# Side-chain swaps in a minibinder against Venturia malate dehydrogenase

Target, malate dehydrogenase from Venturia: MFQRTLLPMLLAFTGIITAAALPNPSPQNSERAIAIKLPASSLPPPTGSLHYIALALGTQNYTCAATPGSTTAAPVSIGAVAKLSNAAKYLRSHPDQIGTLTGLVLERSTKSGGASDPAQSLGLPYLGQHYFTAAPSSPEFDLTAVHARVVAKKLANVAAPANACSGSNNAGAVDWLELGDNGAGLSFGGVSYVYRVETAGGKAPATCSGKSGVFTVPYAAQYWFYG

Starting binder, a 91-residue helical minibinder: MTAIQRLAEAFRELAQNKNYSEEERFAFFAFQSILANALEALKKQGVLSNKEVVKILIQAYLQQFETFGGDVEELKEIFRDVLKELLEEEQ

Backbone model:
């Protein structure tokens, strides 16, 4: 059995723990009496009940292999890969951090070169993984810790707020999304809608200038799961 | 099932092998997601050729070698089988 450190572009999500100050919890958090709500946007409002909130840290993935070096063609998105940590308990106790946590996590991960896991430093339990199926390509959320799975399709998108963290390449934050079960019969565990919100980084450069093949862009986001 | 779908399922099976660490299992998910979707994107653009298939698979193999510090025998077999199937589909 190998025991090898995972390497750069695909696998910078694991790392050496870097000390970071955790936010102070409130002694009595009156926000527990207030329903935690999806961050406001022009996305269609969620239906059903909120089941999980994930903090995602990973990459948006792109290819320029069809247009290597082009100064006019945009990179083609080939999906995302992210580790999902369960953020519901934390954000219910710190609802004022819903709008800032994602950018902070991405910045700390970037400063460590991916060597630290800021979600682990905050004590967020593992929830699962996010990636894309192939042929056809569909976003998948494999929530192994809670025995749930969503294989989804995009239903709606809106631009991230102008003040969102732009990421280390300064290309901006990916859109907020409404995703829904794609109808292929592959989802289970009571979740049928997933909202990507509070995005940080992840946008590709505008063109394939300086890019010739597959590359990744670090991102963080919150995924809110309804059903 | 297509060859790309078989590639994705092979990595998913490896990602469920508890003899690998959680970091290694996540790497298998990442490889399948990126590699299979890169091949699918090129196929949809009408530019997937035998040359591009070989180039992508070589790049993925080199990345796997760097990631795991050596060969993973199950991945070698998966790459070989996928290459054969994709090249035969063009015959």
């Amino acid at each position: 059995m190998f025991q090898r450190t995972l390497l750069p572009m695909l696998l910078a999500f694991t790392g050496i723990i870097t000390a970071a100050a955790l936010p102070n919890p409130s002694p009595q958090n009156s926000e527990r009496a207030i329903a935690i709500k999806l961050p406001a946007s022009s996305l269609p409002p969620p239906t059903g009940s909120l089941h999980y909130i994930a903090l995602a840290l990973g990459t948006q993935n792109y290819t320029c292999a069809a247009t290597p070096g082009s100064t006019t063609a945009a990179p083609v998105s080939i999906g995302a890969v992210a580790k999902l940590s369960n953020a519901a308990k934390y954000l219910r106790s710190h609802p004022d951090q819903i709008g800032t946590l994602t950018g902070l996590v991405l910045e700390r991960s970037t400063k460590s070169g991916g060597a630290s896991d800021p979600a682990q430093s905050l004590g967020l339990p593992y929830l699962g993984q996010h990636y894309f199926t192939a042929a056809p390509s569909s976003p998948e959320f494999d929530l192994t810790a809670v025995h749930a799975r969503v294989v989804a399709k995009k239903l709606a998108n809106v631009a991230a707020p102008a003040n969102a963290c732009s990421g280390s390449n300064n290309a901006g934050a990916v859109d907020w999304l409404e995703l829904g079960d794609n109808g292929a019969g592959l989802s289970f565990g009571g979740v049928s809608y997933v909202y990507r919100v509070e995005t940080a980084g992840g946008k590709a450069p505008a063109t394939c200038s300086g890019k010739s093949g597959v590359f990744t862009v670090p991102y963080a986001a919150q995924y809110w799961f309804y059903g | 099932m297509t060859a790309i779908q078989r590639l994705a399922e092979a990595f998913r099976e490896l990602a469920q092998n508890k003899n690998y660490s959680e970091e290694e299992r996540f790497a298998f998910f990442a490889f399948q997601s990126i590699l299979a979707n890169a091949l699918e994107a090129l196929k949809k653009q009408g530019v997937l050729s035998n040359k591009e298939v070989v180039k992508i698979l070589i790049q993925a193999y080199l990345q796997q070698f760097e990631t795991f510090g050596g060969d993973v025998e199950e991945l070698k077999e998966i790459f070989r089988d996928v290459l054969k199937e994709l090249l035969e589909e063009e015959q």

The site is a patch of target strands and neighboring loops. Binder helix 2 lies across it, with F26, F29 and A30 against a surface that includes target V81 and Y131, while S33 and N37 hydrogen-bond to the target backbone. From helix 1, binder R12 forms a salt bridge with target E140.

All structures and binding effects described here are computed predictions, not measurements. Each variant is built on the best design so far, called the baseline, and compared with it. Swaps always refer to the binder.

## T2S/Q32D/A38I

What follows from trimming a loop threonine while adding an acid and a branched side chain to helix 2?

Result: The variant ranks far worse and has no reliable pose. All three original residues only graze the target. Isoleucine may crowd target I78 and V214, but no swap is tested alone.

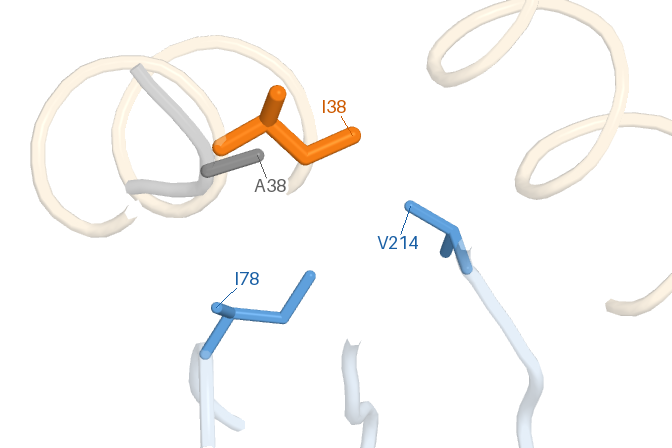
Binder swap A38I beside target I78 and V214, with the old side chain gray, the new one orange and target residues blue. Dashes in these pictures mark polar contacts in a single prediction; the text follows the consensus of the predictions, so the two can differ.

## F29T/Q32R/E66M

Can helix 2 trade a ring for threonine, with arginine nearby and methionine in helix 3?

Result: Predicted binding is about the same, and the baseline stays. In a shifted pose, binder T29 keeps the phenylalanine's packing against target Q129 and Y131 and adds a hydrogen bond to Q129. Binder R32 and M66 make little or no contact. A ring seems dispensable at 29.

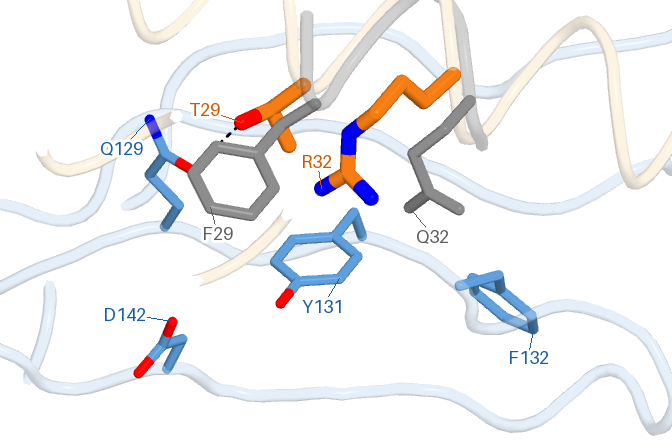
F29T and Q32R with target Q129, Y131, F132 and D142.

## F26R/I34Q/Q45E

How does helix 2 respond to two polar replacements for hydrophobic residues, plus an acid?

Result: It ranks far worse, with no dependable pose. In the baseline, binder F26 rests on target V81, A82, K83 and Q129, and binder I34 on target L10 and N61. Losing this nonpolar packing plausibly matters more than changing the peripheral Q45.

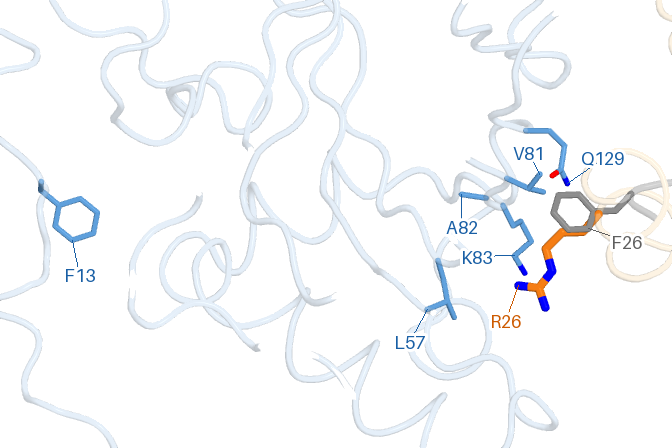
F26R with target residues including V81, A82, K83 and Q129.

## F26R/I34Y/Q45D

What if the same arginine comes with tyrosine at 34 and aspartate at 45?

Result: Predicted binding is again far weaker, and the pose is uncertain. Tyrosine offers more nonpolar surface than glutamine but is bulkier than isoleucine. The shared F26R is a suspect, though its companions could also do harm.

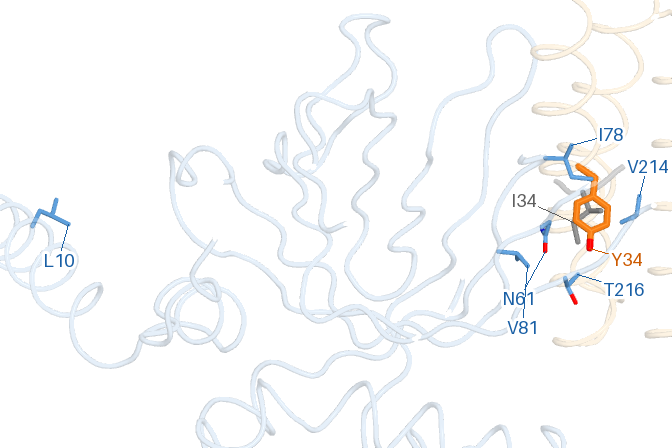
I34Y with target residues including L10, N61, I78 and V81.

## Q59N

Does shortening one helix 3 amide matter?

Result: This variant ranks better, and Q59N enters the baseline. Neither side chain holds a target contact, so the effect is probably indirect. The pose shifts: binder E9 pairs with target R149 and packs against L186, and binder R12 adds a salt bridge to target D142. Binder Q5 loses its hold on target A135.

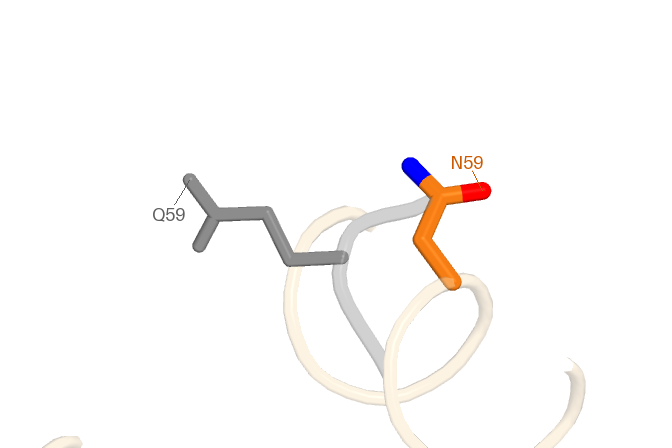
Q59N, with the old binder laid onto the new pose and no target residue near enough to draw.

## R25Y/F28Y/Y61Q

What happens when helix 2 gains two tyrosines and helix 3 loses one?

Result: Predicted binding is far weaker, and the binder cannot be placed with confidence. Baseline R25 only brushes target Y126, while binder F28 and Y61 have no lasting target contact. Lost contacts do not explain this outcome.

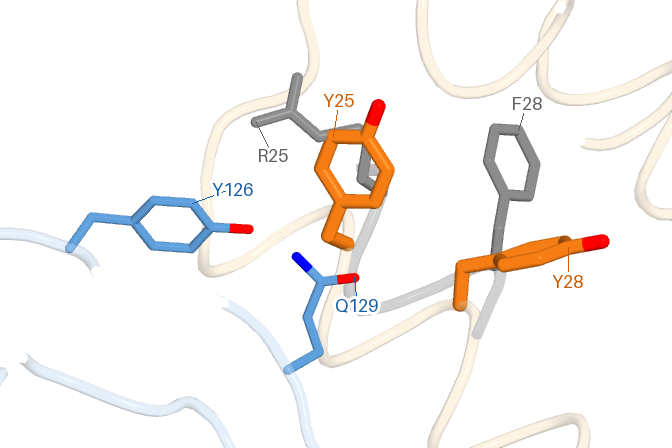
R25Y and F28Y near target Y126 and Q129, with the variant laid onto the earlier design's pose.

## Q5K/F26L/L42V

How do two smaller hydrophobic residues fare alongside a helix 1 lysine?

Result: The variant ranks far worse and lacks a trustworthy pose. Leucine may cover target V81, A82 and K83 less fully than the flat ring of binder F26, and valine may fall short of target A65. Lysine replaces a marginal contact, and the three effects cannot be separated.

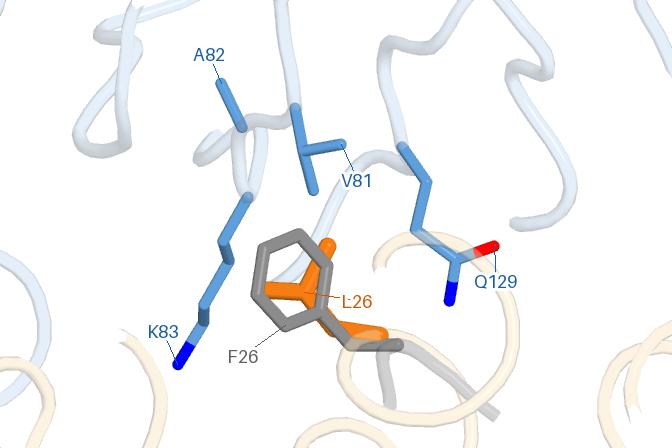
F26L with target V81, A82, K83 and Q129.

## F29D

Can position 29 take an acid?

Result: Predicted binding is far weaker. Binder D29 hydrogen-bonds to target Y131, but stops packing against Q129 and sits near the negatively charged target D142. The pose shifts, and binder Q16 loses a hydrogen bond to D142. Since neutral threonine was tolerated in an earlier combination, charge repulsion is a likely cause.

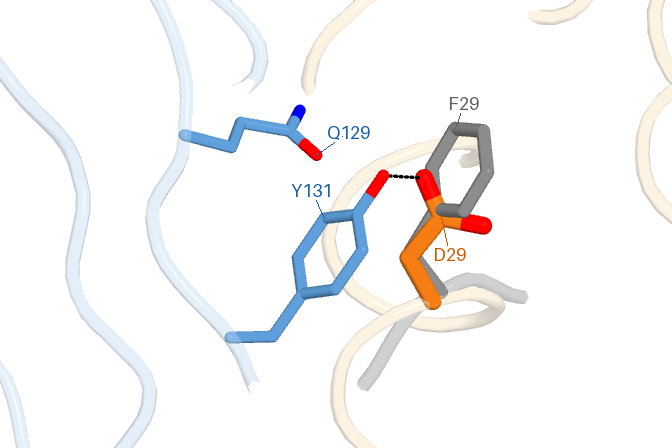
F29D with target Q129 and Y131, the old binder laid onto the new pose.

## R12A/N37T/Q45K

What comes of cutting back an arginine, swapping asparagine for threonine and adding lysine?

Result: The design ranks far worse. Binder A12 loses the arginine's salt bridges to target E140 and D142. Binder T37 bonds to the backbone of target I78, giving up the asparagine's hydrogen bonds to F132, T133 and S137. Binder K45 only skims target A66. Either lost polar network could account for the drop.

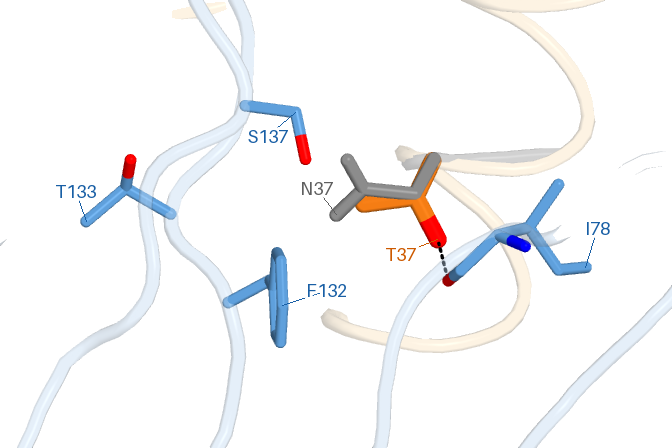
N37T with target I78, F132, T133 and S137.

## E9K/A30L/A38H

How does a charge reversal combine with two enlarged alanines?

Result: Predicted binding falls far below the baseline, with no credible pose. Lysine removes the acid that pairs with target R149 and could repel it. Binder A30 already touches target V81, so leucine may not fit, and histidine at 38 may crowd target I78 and V214.

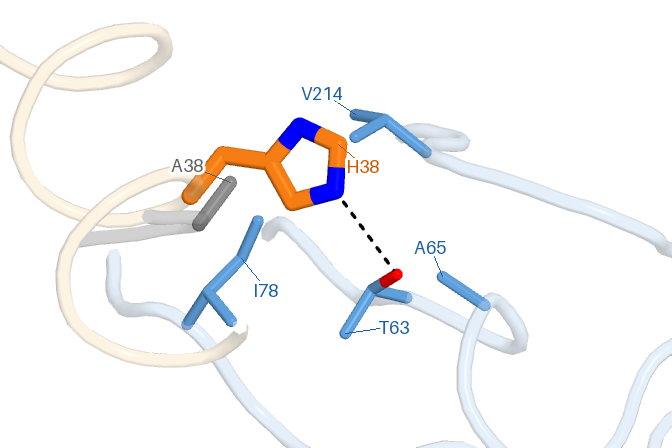
A38H with target T63, A65, I78 and V214.

## E22N/F29M/A36T

What do asparagine, methionine and threonine bring to helix 2?

Result: Predicted binding is stronger, and all three swaps join the baseline. Binder N22 still packs against target Y126 and adds a hydrogen bond from its own backbone to target Q129. Flexible, uncharged M29 keeps contact with target Y131, while binder T36 only grazes A134. Binder R25 gains a salt bridge to target D142, although E9 loses its own to R149. No single swap can take the credit.

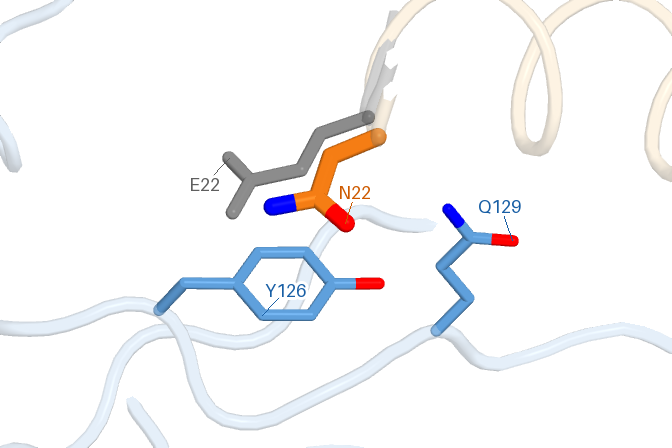
E22N with target Y126 and Q129.

## I4L/E23H/F26Q

Can histidine and glutamine replace an acid and a ring, with leucine in helix 1?

Result: This combination ranks far worse. Binder H23 loses the glutamate's salt bridge to target K83. Binder Q26 keeps only K83 from the broad patch that phenylalanine covers, and the pose shifts. With L4 still marginal, the losses around target K83 are the likelier cause.

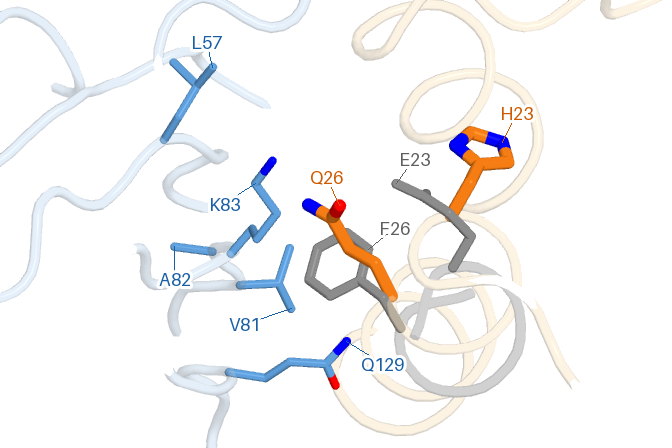
F26Q and E23H with target L57, V81, A82, K83 and Q129.

## R25Y/F65Y/R80K

How does tyrosine at 25 fare with conservative swaps in helices 3 and 4?

Result: The variant ranks better and becomes the baseline, carrying all three swaps. Binder Y25 packs against target Q129, as arginine did, and replaces the salt bridge to D142 with a hydrogen bond. Binder Y65 and K80 have no steady target contact. In the shifted pose, binder E9 regains target R149 and L186, and binder T2 bonds to the backbone of target A135. R25Y is evidently tolerable here, though its own contribution is unknown.

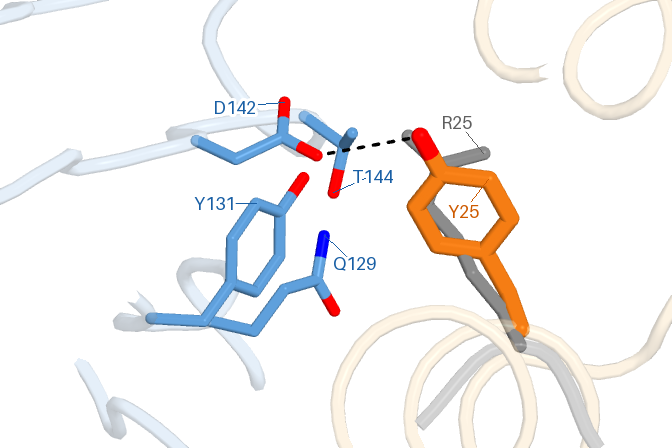
R25Y with target Q129, Y131, D142 and T144.

## E23D/A27R/Y61Q

What is the effect of a shorter acid, an added arginine and glutamine in helix 3?

Result: Predicted binding is weaker. Binder D23 preserves the salt bridge to target K83, and neither R27 nor Q61 engages the target. The pose moves, separating binder T2 from target A135 and breaking the pair between binder E9 and target R149. Which swap drives this is unclear.

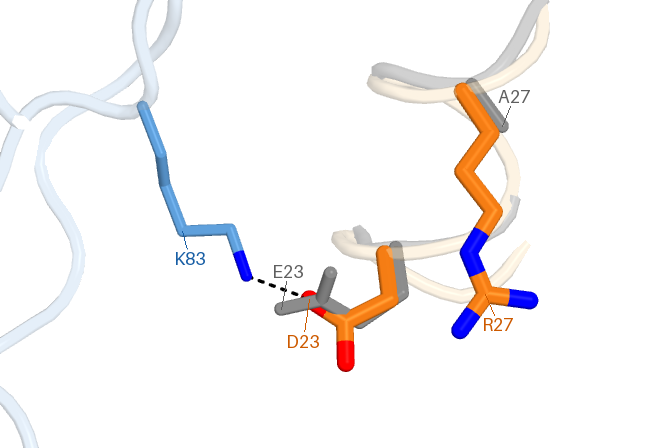
E23D and A27R with target K83.

## A30S/V53I/F79L

Do modest swaps across three helices add up?

Result: The variant ranks far worse. Binder S30 still touches target V81, and positions 53 and 79 stay off the interface, so the contacts offer no clear explanation. A hydroxyl may suit the nonpolar valine poorly, or the other swaps may disturb the binder's own packing.

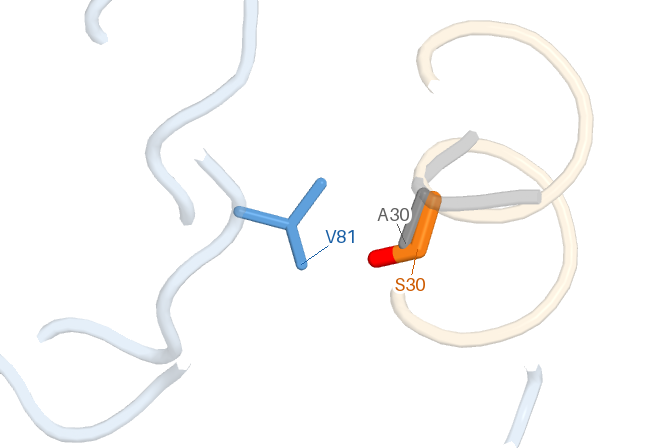
A30S with target V81.

## I4L/E23I/A30K

What happens when helix 2 loses an acid and gains a lysine, alongside leucine at 4?

Result: Predicted binding is far weaker, and no reliable pose emerges. Binder I23 cannot form a salt bridge with target K83, while K30 puts a long, charged side chain where alanine meets target V81. Either could outweigh the change at the lightly engaged position 4.

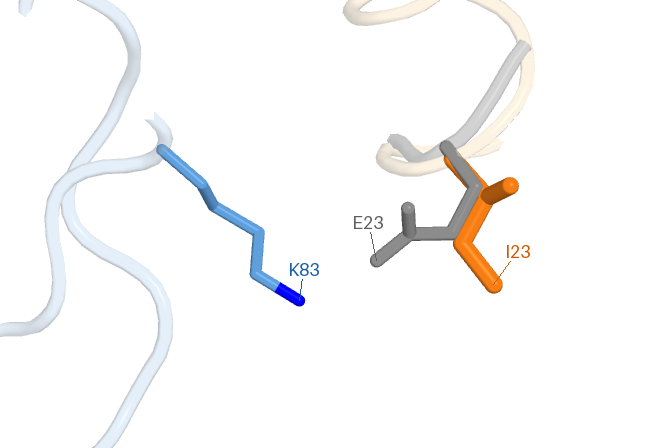
E23I near target K83, with the variant laid onto the earlier design's pose.

## Y61Q

What does this helix 3 swap do alone?

Result: It ranks far worse. Neither residue at binder position 61 makes steady target contact, and the interface even gains hydrogen bonds elsewhere. The tyrosine may instead support the binder's fold. Y61Q may also have hurt the two earlier variants containing it, though they fell by different amounts.

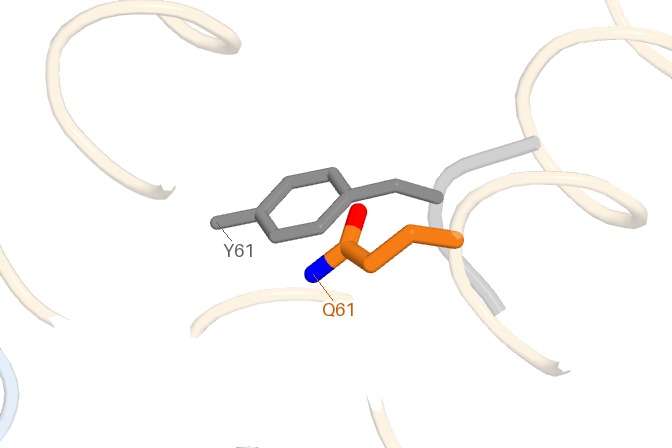
Y61Q, with no target residue close enough to draw.

## N22F/I34Q/N37R

How does helix 2 handle a new ring, glutamine and arginine together?

Result: Predicted binding is far weaker, with the pose unresolved. Binder N22 borders target Y126, where a ring might fit. Glutamine, however, makes the contact with target N61 and V81 more polar, and arginine is probably too long to reproduce the asparagine's hydrogen bonds to target T133 and S137.

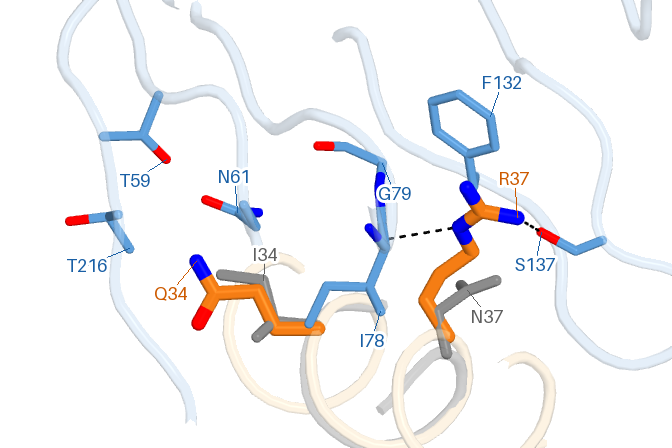
N37R and I34Q with target residues including N61, I78, F132 and S137.

## The best design and what this target favors

The best design is the R25Y/F65Y/R80K variant, which also carries Q59N and E22N/F29M/A36T. It ranks far better than the start, and its interface is predicted with confidence.

Final sequence: MTAIQRLAEAFRELAQNKNYSNEEYFAFMAFQSILTNALEALKKQGVLSNKEVVKILINAYLQQYETFGGDVEELKEIFKDVLKELLEEEQ

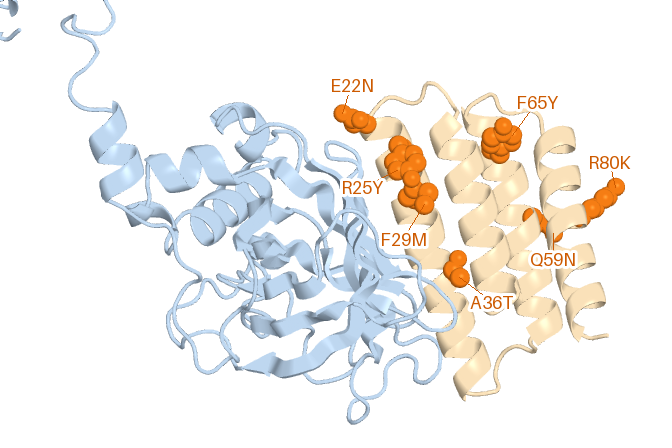
The final complex, with the target pale blue, the binder pale orange and side chains that differ from the start as orange spheres.

The predictions favor a nonpolar center on binder helix 2: phenylalanine at 26 over target V81 through K83, a small alanine at 30 against V81, and isoleucine at 34 against N61 and V81. Binder position 29 accepts phenylalanine, methionine or threonine beside target Y131.

Around that center, they favor matched polar groups. Binder S33 and N37 bond to the backbone of target F132 and T133. Acids at binder 9 and 23 meet target R149 and K83, while binder R12 pairs with target E140 and D142. Tyrosine or arginine at binder 25 can also reach D142.

The models argue against an acid at 29, shrinking or charging 26, polar replacements at 30 or 34, bulk at 30 or 38, and removing R12 or N37. Apart from the acid at 29, these cautions rest on combined swaps. Away from the interface, the predictions favor asparagine over glutamine at binder 59 and keeping tyrosine at 61.